# Varying a minibinder against the exodeoxyribonuclease 7 small subunit

The surface that the binder covered on the bacterial exodeoxyribonuclease 7 small subunit was helical and largely hydrophobic, with several glutamates and an arginine among its nonpolar side chains.

Target sequence: MKTEFLNGKEENMAKEKKIGLEELLKSEDPAKLMSGIKFENGMHLLEELVAQVEEGGLDLEKAMMSYERGIVVLDHLREVLSRAEQKLQVVQSDASGR

Starting minibinder, 91 residues: STLERVRRRLERLEEELEEDRERVEESEAEGAEEALEGIEEALEGVDELMEWIDENIDNPSGPRGRIFAVETRLQANHLDTRSALVLALVQ

The binder laid its third helix along this surface, reaching from target F39 and L81 at one end to target L60 at the other. All structures and binding effects here are computational predictions that only experiments could confirm. Each variant was made from, and compared with, the best design so far, called the reference.

## G31A and L85M

Binder G31, in a loop, had no stable target contact, while L85 on helix 3 rested against target L60. Computed binding went up, and this variant became the reference. M85 reached target M64 as well as L60. Its longer, flexible side chain may have covered the patch better, although G31A could also have contributed.

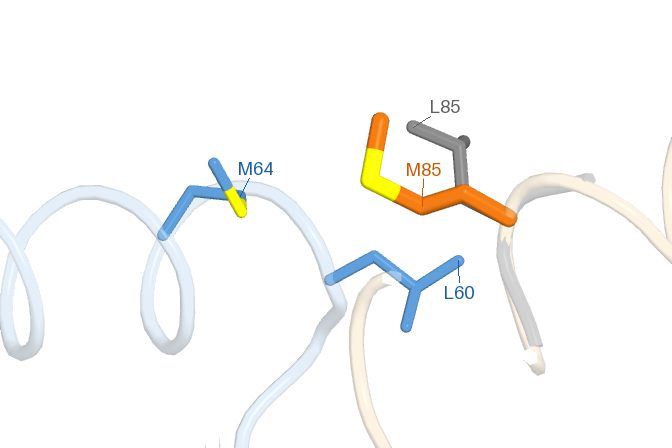
L85M is shown with the old side chain in gray, the new one in orange, and target L60 and M64 in blue. The close-ups each come from a single predicted structure, whose polar contacts are dashed; the discussion ignores those that don't recur across predictions.

## L74Y and Q75V

Midway along helix 3, L74 nestled against target V50, Y67 and G70, and Q75 hydrogen-bonded to that tyrosine. The calculation strongly disfavored the pair and gave no reliable binding pose. A tyrosine may have been too bulky for the leucine's place, but neither change was tested alone.

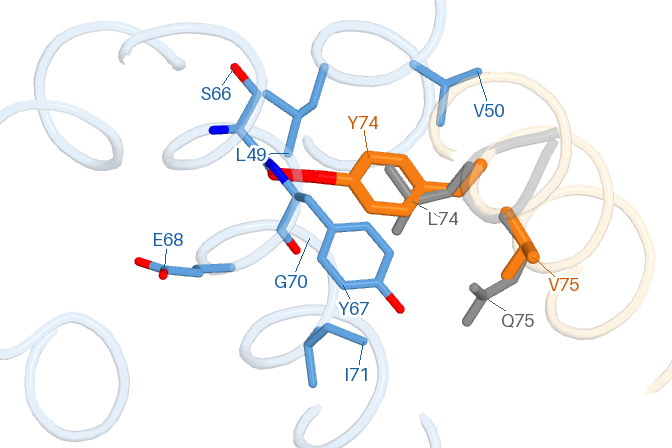
L74Y and Q75V are shown near target V50, Y67 and G70.

## R9L and E71M

Binder R9, on helix 1, grazed target E54. E71, on helix 3, touched target L74 and formed a salt bridge with target R78. Computed binding went down. L9 made no lasting contact, and M71 kept the packing but lacked the charge for the bridge, a plausible cost.

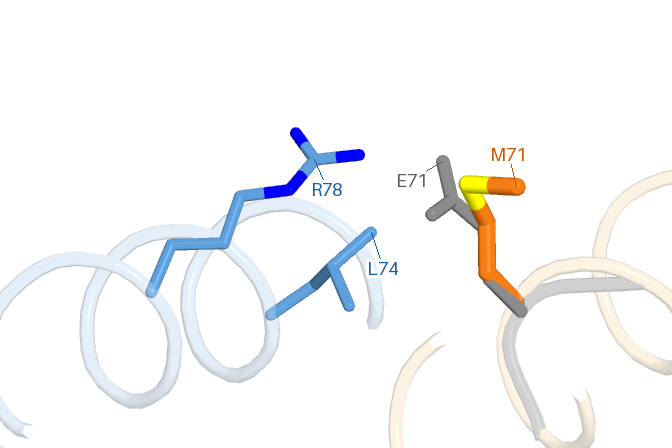
E71M is shown beside target L74 and R78.

## E71W and N77Y

Binder E71 paired with target R78, while N77, further along helix 3, lay against target V53 and E54. With aromatics at both positions, computed binding fell sharply. W71 touched only target L74, and Y77 met target V53 and A63, the latter losing contact with binder T81. The missing salt bridge and crowding may both have mattered.

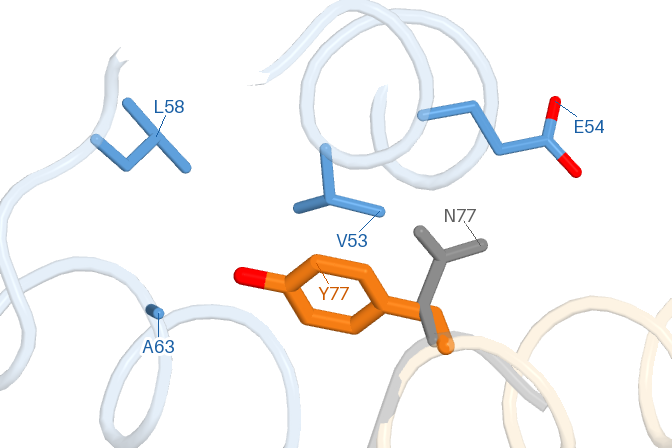
N77Y is shown with target V53, E54, L58 and A63.

## R66Q and L74G

On helix 3, R66 formed a salt bridge with target E40 and leaned on M43, while binder L74 contacted target V50, Y67 and G70. This variant was heavily disfavored by the calculation, and no dependable pose emerged. Glycine removes the side chain and tends to destabilize helices, making L74G the likelier cause.

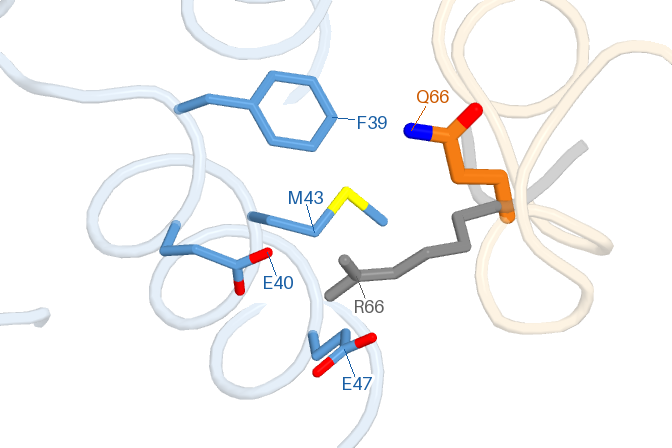
R66Q is shown near target E40 and M43, with the variant laid onto the reference's pose.

## R64I

Near the start of helix 3, R64 touched target L81 and formed a salt bridge with target E85. Computed binding was essentially unchanged, so the reference stayed. I64 only brushed L81, while binder R82 gained contact with target M64. This bridge appeared dispensable.

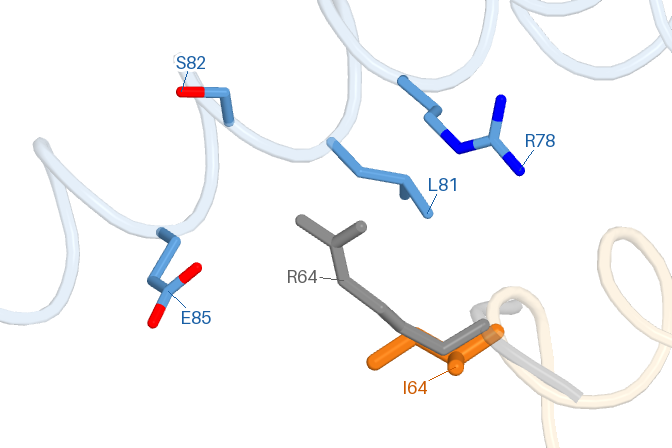
R64I is shown with target R78, L81, S82 and E85.

## R9K and R64Y

Binder R9 lightly touched target E54, and R64 engaged target L81 and E85. The calculation showed no clear preference, and the changes were not kept. K9 still skimmed E54, while Y64 contacted both of the arginine's partners and hydrogen-bonded to E85, again suggesting a tolerant position.

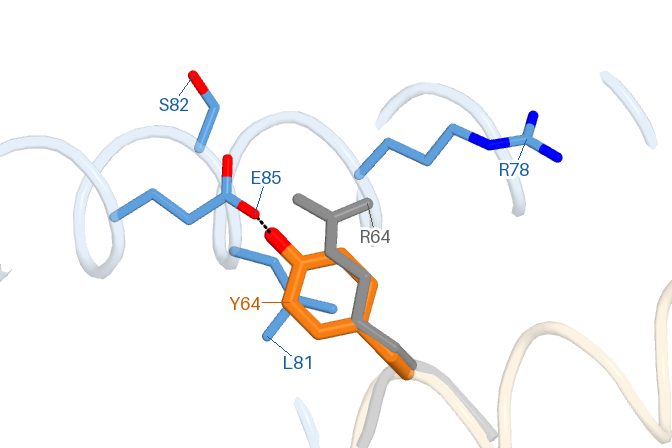
R64Y is shown beside target L81 and E85.

## R73Y and N77Y

R73, on helix 3, lay against target V50 and formed a salt bridge with target E54; binder N77 touched target V53 and E54. Computed binding dropped steeply. Y73 retained both neighbors without the bridge, and Y77 contacted only V53. Lost charge pairing and added bulk were both possible causes.

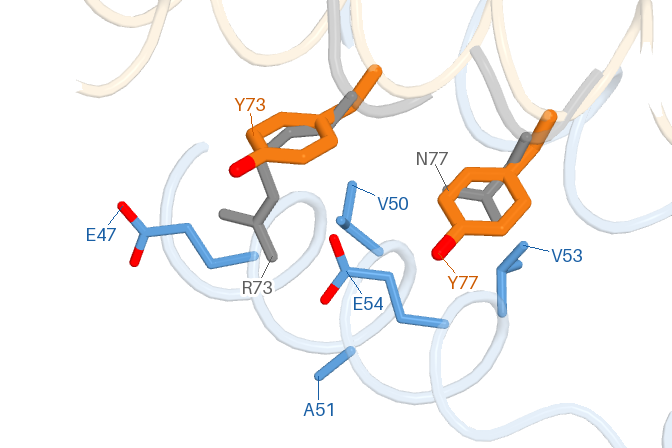
R73Y and N77Y are shown near target V50, V53 and E54.

## R73Y

Here binder R73, the partner of target V50 and E54, was replaced alone. The calculation disfavored the change, though less than the preceding pair. Y73 touched target V50, V53 and E54, but binder L74 lost target Y67 and binder T81 lost target A63. The ring's extra contact apparently could not repay these losses and the broken salt bridge.

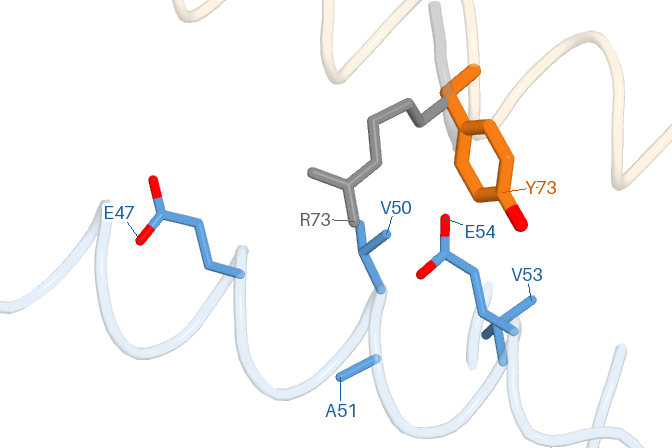
R73Y is shown with target V50, V53 and E54.

## E71S and N77F

Binder E71 contacted target L74 and R78, and N77 bordered target V53 and E54. Computed binding declined. S71 lost the salt bridge, while F77 met target V53, A63 and Y67, and binder Q75 stopped packing against that tyrosine. Either change could have been responsible.

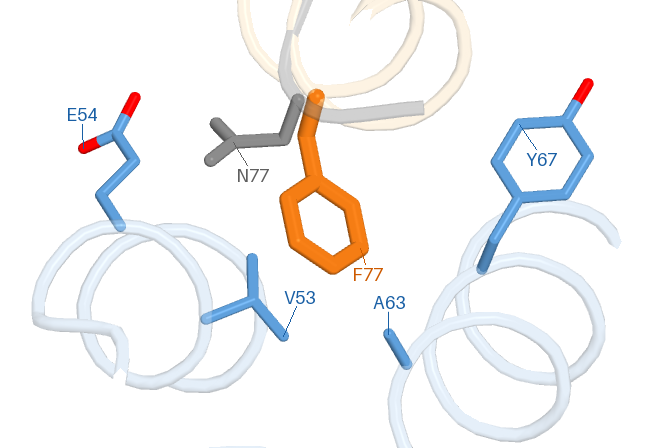
N77F from this pair is shown with target V53, E54, A63 and Y67.

## N77F

Binder N77, next to target V53 and E54, was now changed by itself. Computed binding went down here too, so E71S was not needed for a decline. F77 kept V53 but exchanged E54 for target A63. The position seemed better suited to a small polar side chain than to a ring.

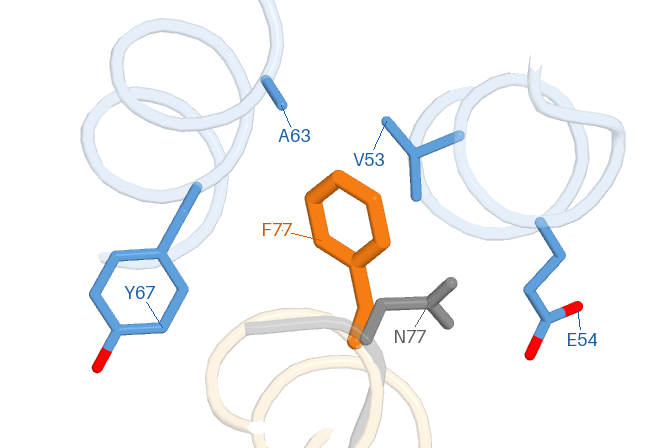
N77F alone is shown with target V53, E54, A63 and Y67.

## E71R and H78Y

Binder E71 paired with target R78, and H78 on helix 3 rested against target M64 and Y67. The calculation strongly disfavored this combination. Y78 kept the histidine's partners, but R71 put a positive charge close to target R78. Turning attraction into repulsion probably hurt, though H78Y may have added to the loss.

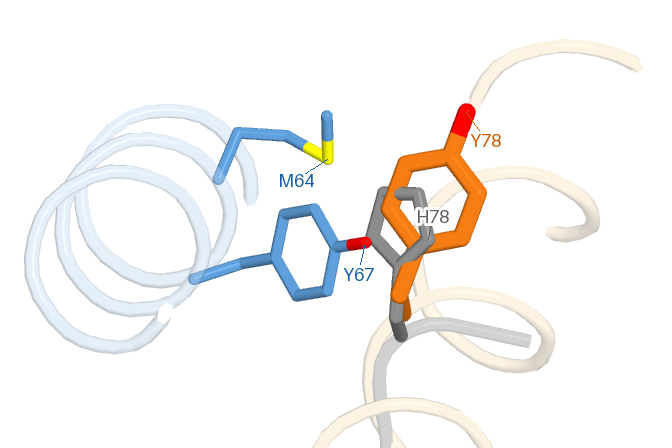
H78Y is shown beside target M64 and Y67.

## V70A and T81N

On helix 3, V70 sat against target M43, L46 and V50, and T81 against target A63 and M64. Computed binding decreased. A70 reached only L46, and N81 scarcely met A63, suggesting that thinner packing at one or both sites was the cost.

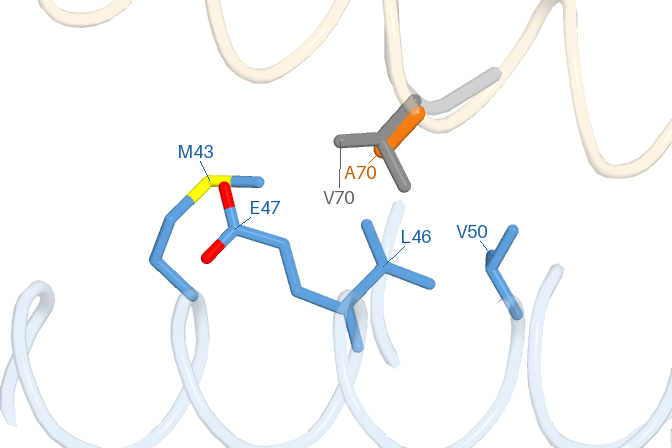
V70A is shown among target M43, L46, E47 and V50.

## R66K

Binder R66 paired with target E40 and lay along target M43. With lysine there, computed binding held about level, and the reference was retained. K66 lost the salt bridge and only grazed M43, so those contacts apparently contributed little.

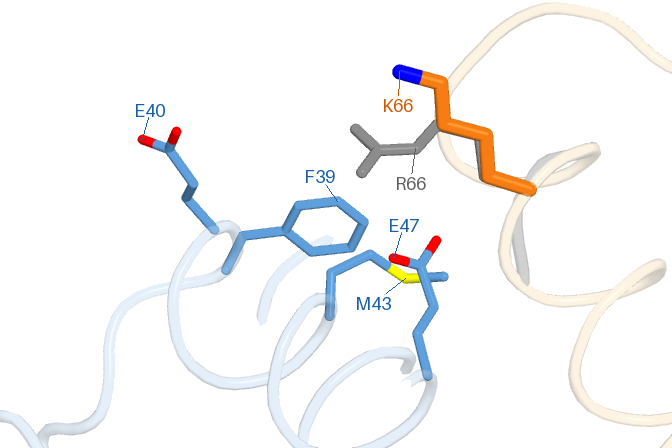
R66K is shown with target F39, E40, M43 and E47.

## W52E

W52, on the binder's second helix, had no persistent contact with the target. The calculation favored glutamate, which was carried into the new reference. E52 made no stable contact either; elsewhere, binder I67 gained target R78 and binder T81 lost target A63. These contacts did not clearly explain the gain.

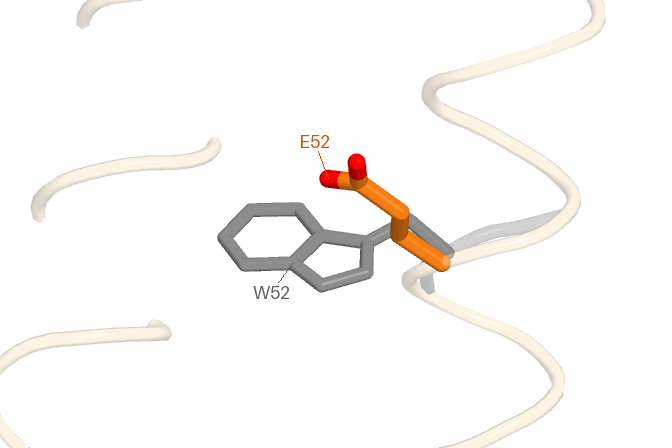
W52E is shown, with no target residue near enough to draw.

## R64M and H78M

Binder R64 contacted target L81 and E85, while H78 touched target M64 and Y67. Computed binding went down. The methionines preserved the packing, but the E85 bridge disappeared, and binder Q75 lost its contact with Y67. Because position 64 had tolerated other replacements, H78M was the more likely cause, though it was not isolated.

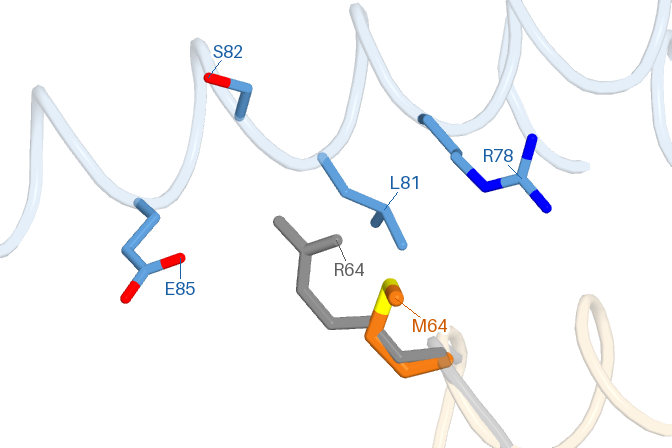
R64M is shown near target L81 and E85.

## E71F

This variant altered only binder E71, which touched target L74 and paired with target R78. Computed binding fell a long way. The binder adopted a different pose, with F71 against target Y67, I71 and L74. The salt bridge may therefore have helped position the helix, a role that hydrophobic contact did not fill.

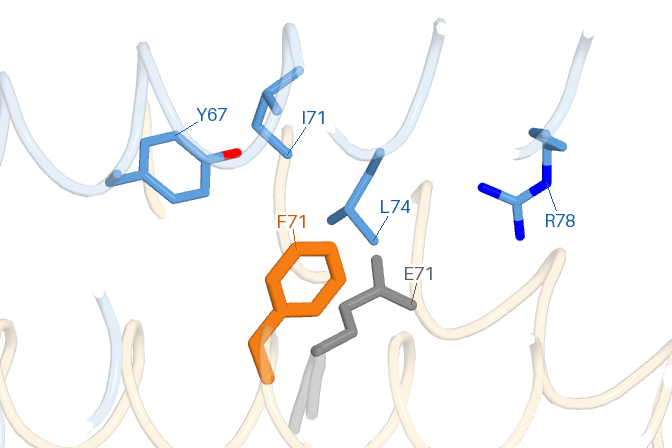
E71F is shown with target Y67, I71, L74 and R78.

## T2V and Q75D

Binder T2, on helix 1, made no regular target contact, while Q75 lay against target Y67 and hydrogen-bonded to it. Computed binding rose, and both changes entered the reference. V2 still lacked a partner, and D75 hardly touched Y67. However, binder R9 gained a salt bridge with target E54, binder L74 reached target I71, and binder N77 hydrogen-bonded to the backbone of target V50. The benefit may have come from this resettling, with neither change creditable alone.

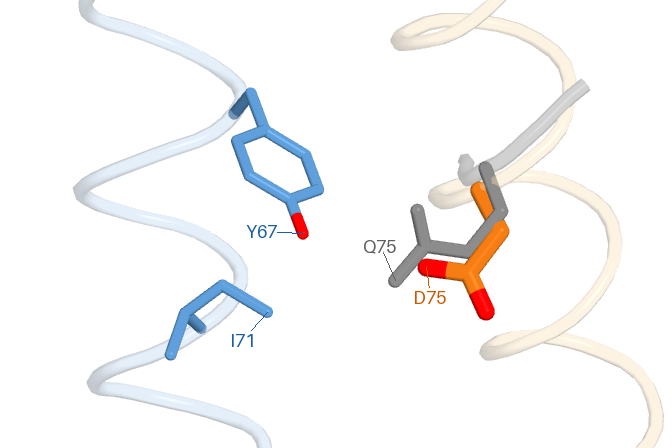
Q75D is shown beside target Y67 and I71.

## R64L and T81I

In the new reference, binder R64 engaged target L81 and E85, and T81 touched target A63 and M64. The calculation was about neutral, so neither change was adopted. L64 lost the salt bridge, I81 kept the threonine's partners, and binder H78 gained a hydrogen bond to target Y67. Both sites seemed to accept aliphatic side chains, unless opposing effects cancelled.

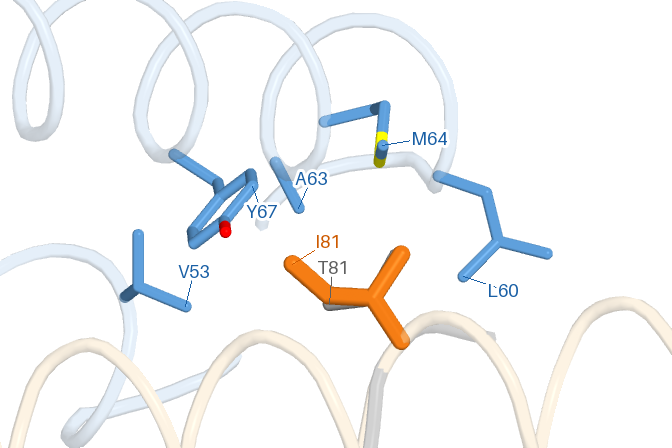
T81I is shown near target A63 and M64.

## The design with T2V, G31A, W52E, Q75D and L85M

The best design overall was the reference established by T2V and Q75D. Its computed binding was far above that of the start, and its interface was predicted with confidence.

Final sequence: SVLERVRRRLERLEEELEEDRERVEESEAEAAEEALEGIEEALEGVDELMEEIDENIDNPSGPRGRIFAVETRLDANHLDTRSAMVLALVQ

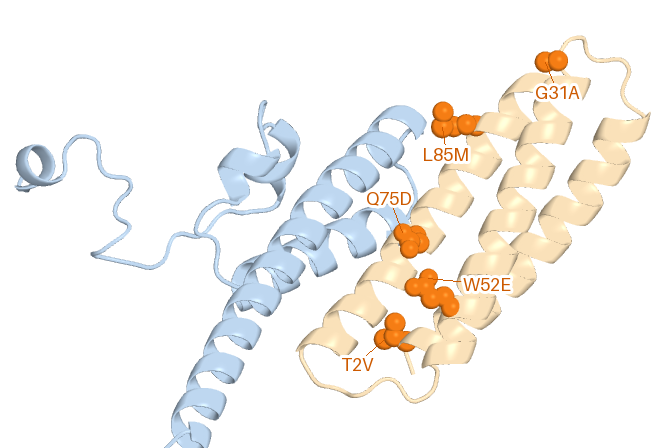
The whole final complex is shown with the target in pale blue, the binder in pale orange, and side chains that differ from the start as orange spheres.

## What the predictions favored against this target

The predictions favored a helix with closely fitting nonpolar side chains: binder P63 and I67 by target F39, V70 by target L46 and V50, and L74 by target V50, Y67, G70 and I71. Binder H78, T81 and M85 continued the packing around target M64. Variants that shrank V70 or replaced L74 or H78 were disfavored, although each carried a second change.

Charge pairing seemed to matter most at binder E71, facing target R78, and binder R73, which shared target E54 with R9. The salt bridges of binder R64 and R66 could each be lost at little computed cost. Against this surface, the predictions favored keeping an acid at binder position 71, arginine at 73, leucine at 74 and a small polar residue at 77, and avoiding aromatic rings at these positions, even where they offered new contacts.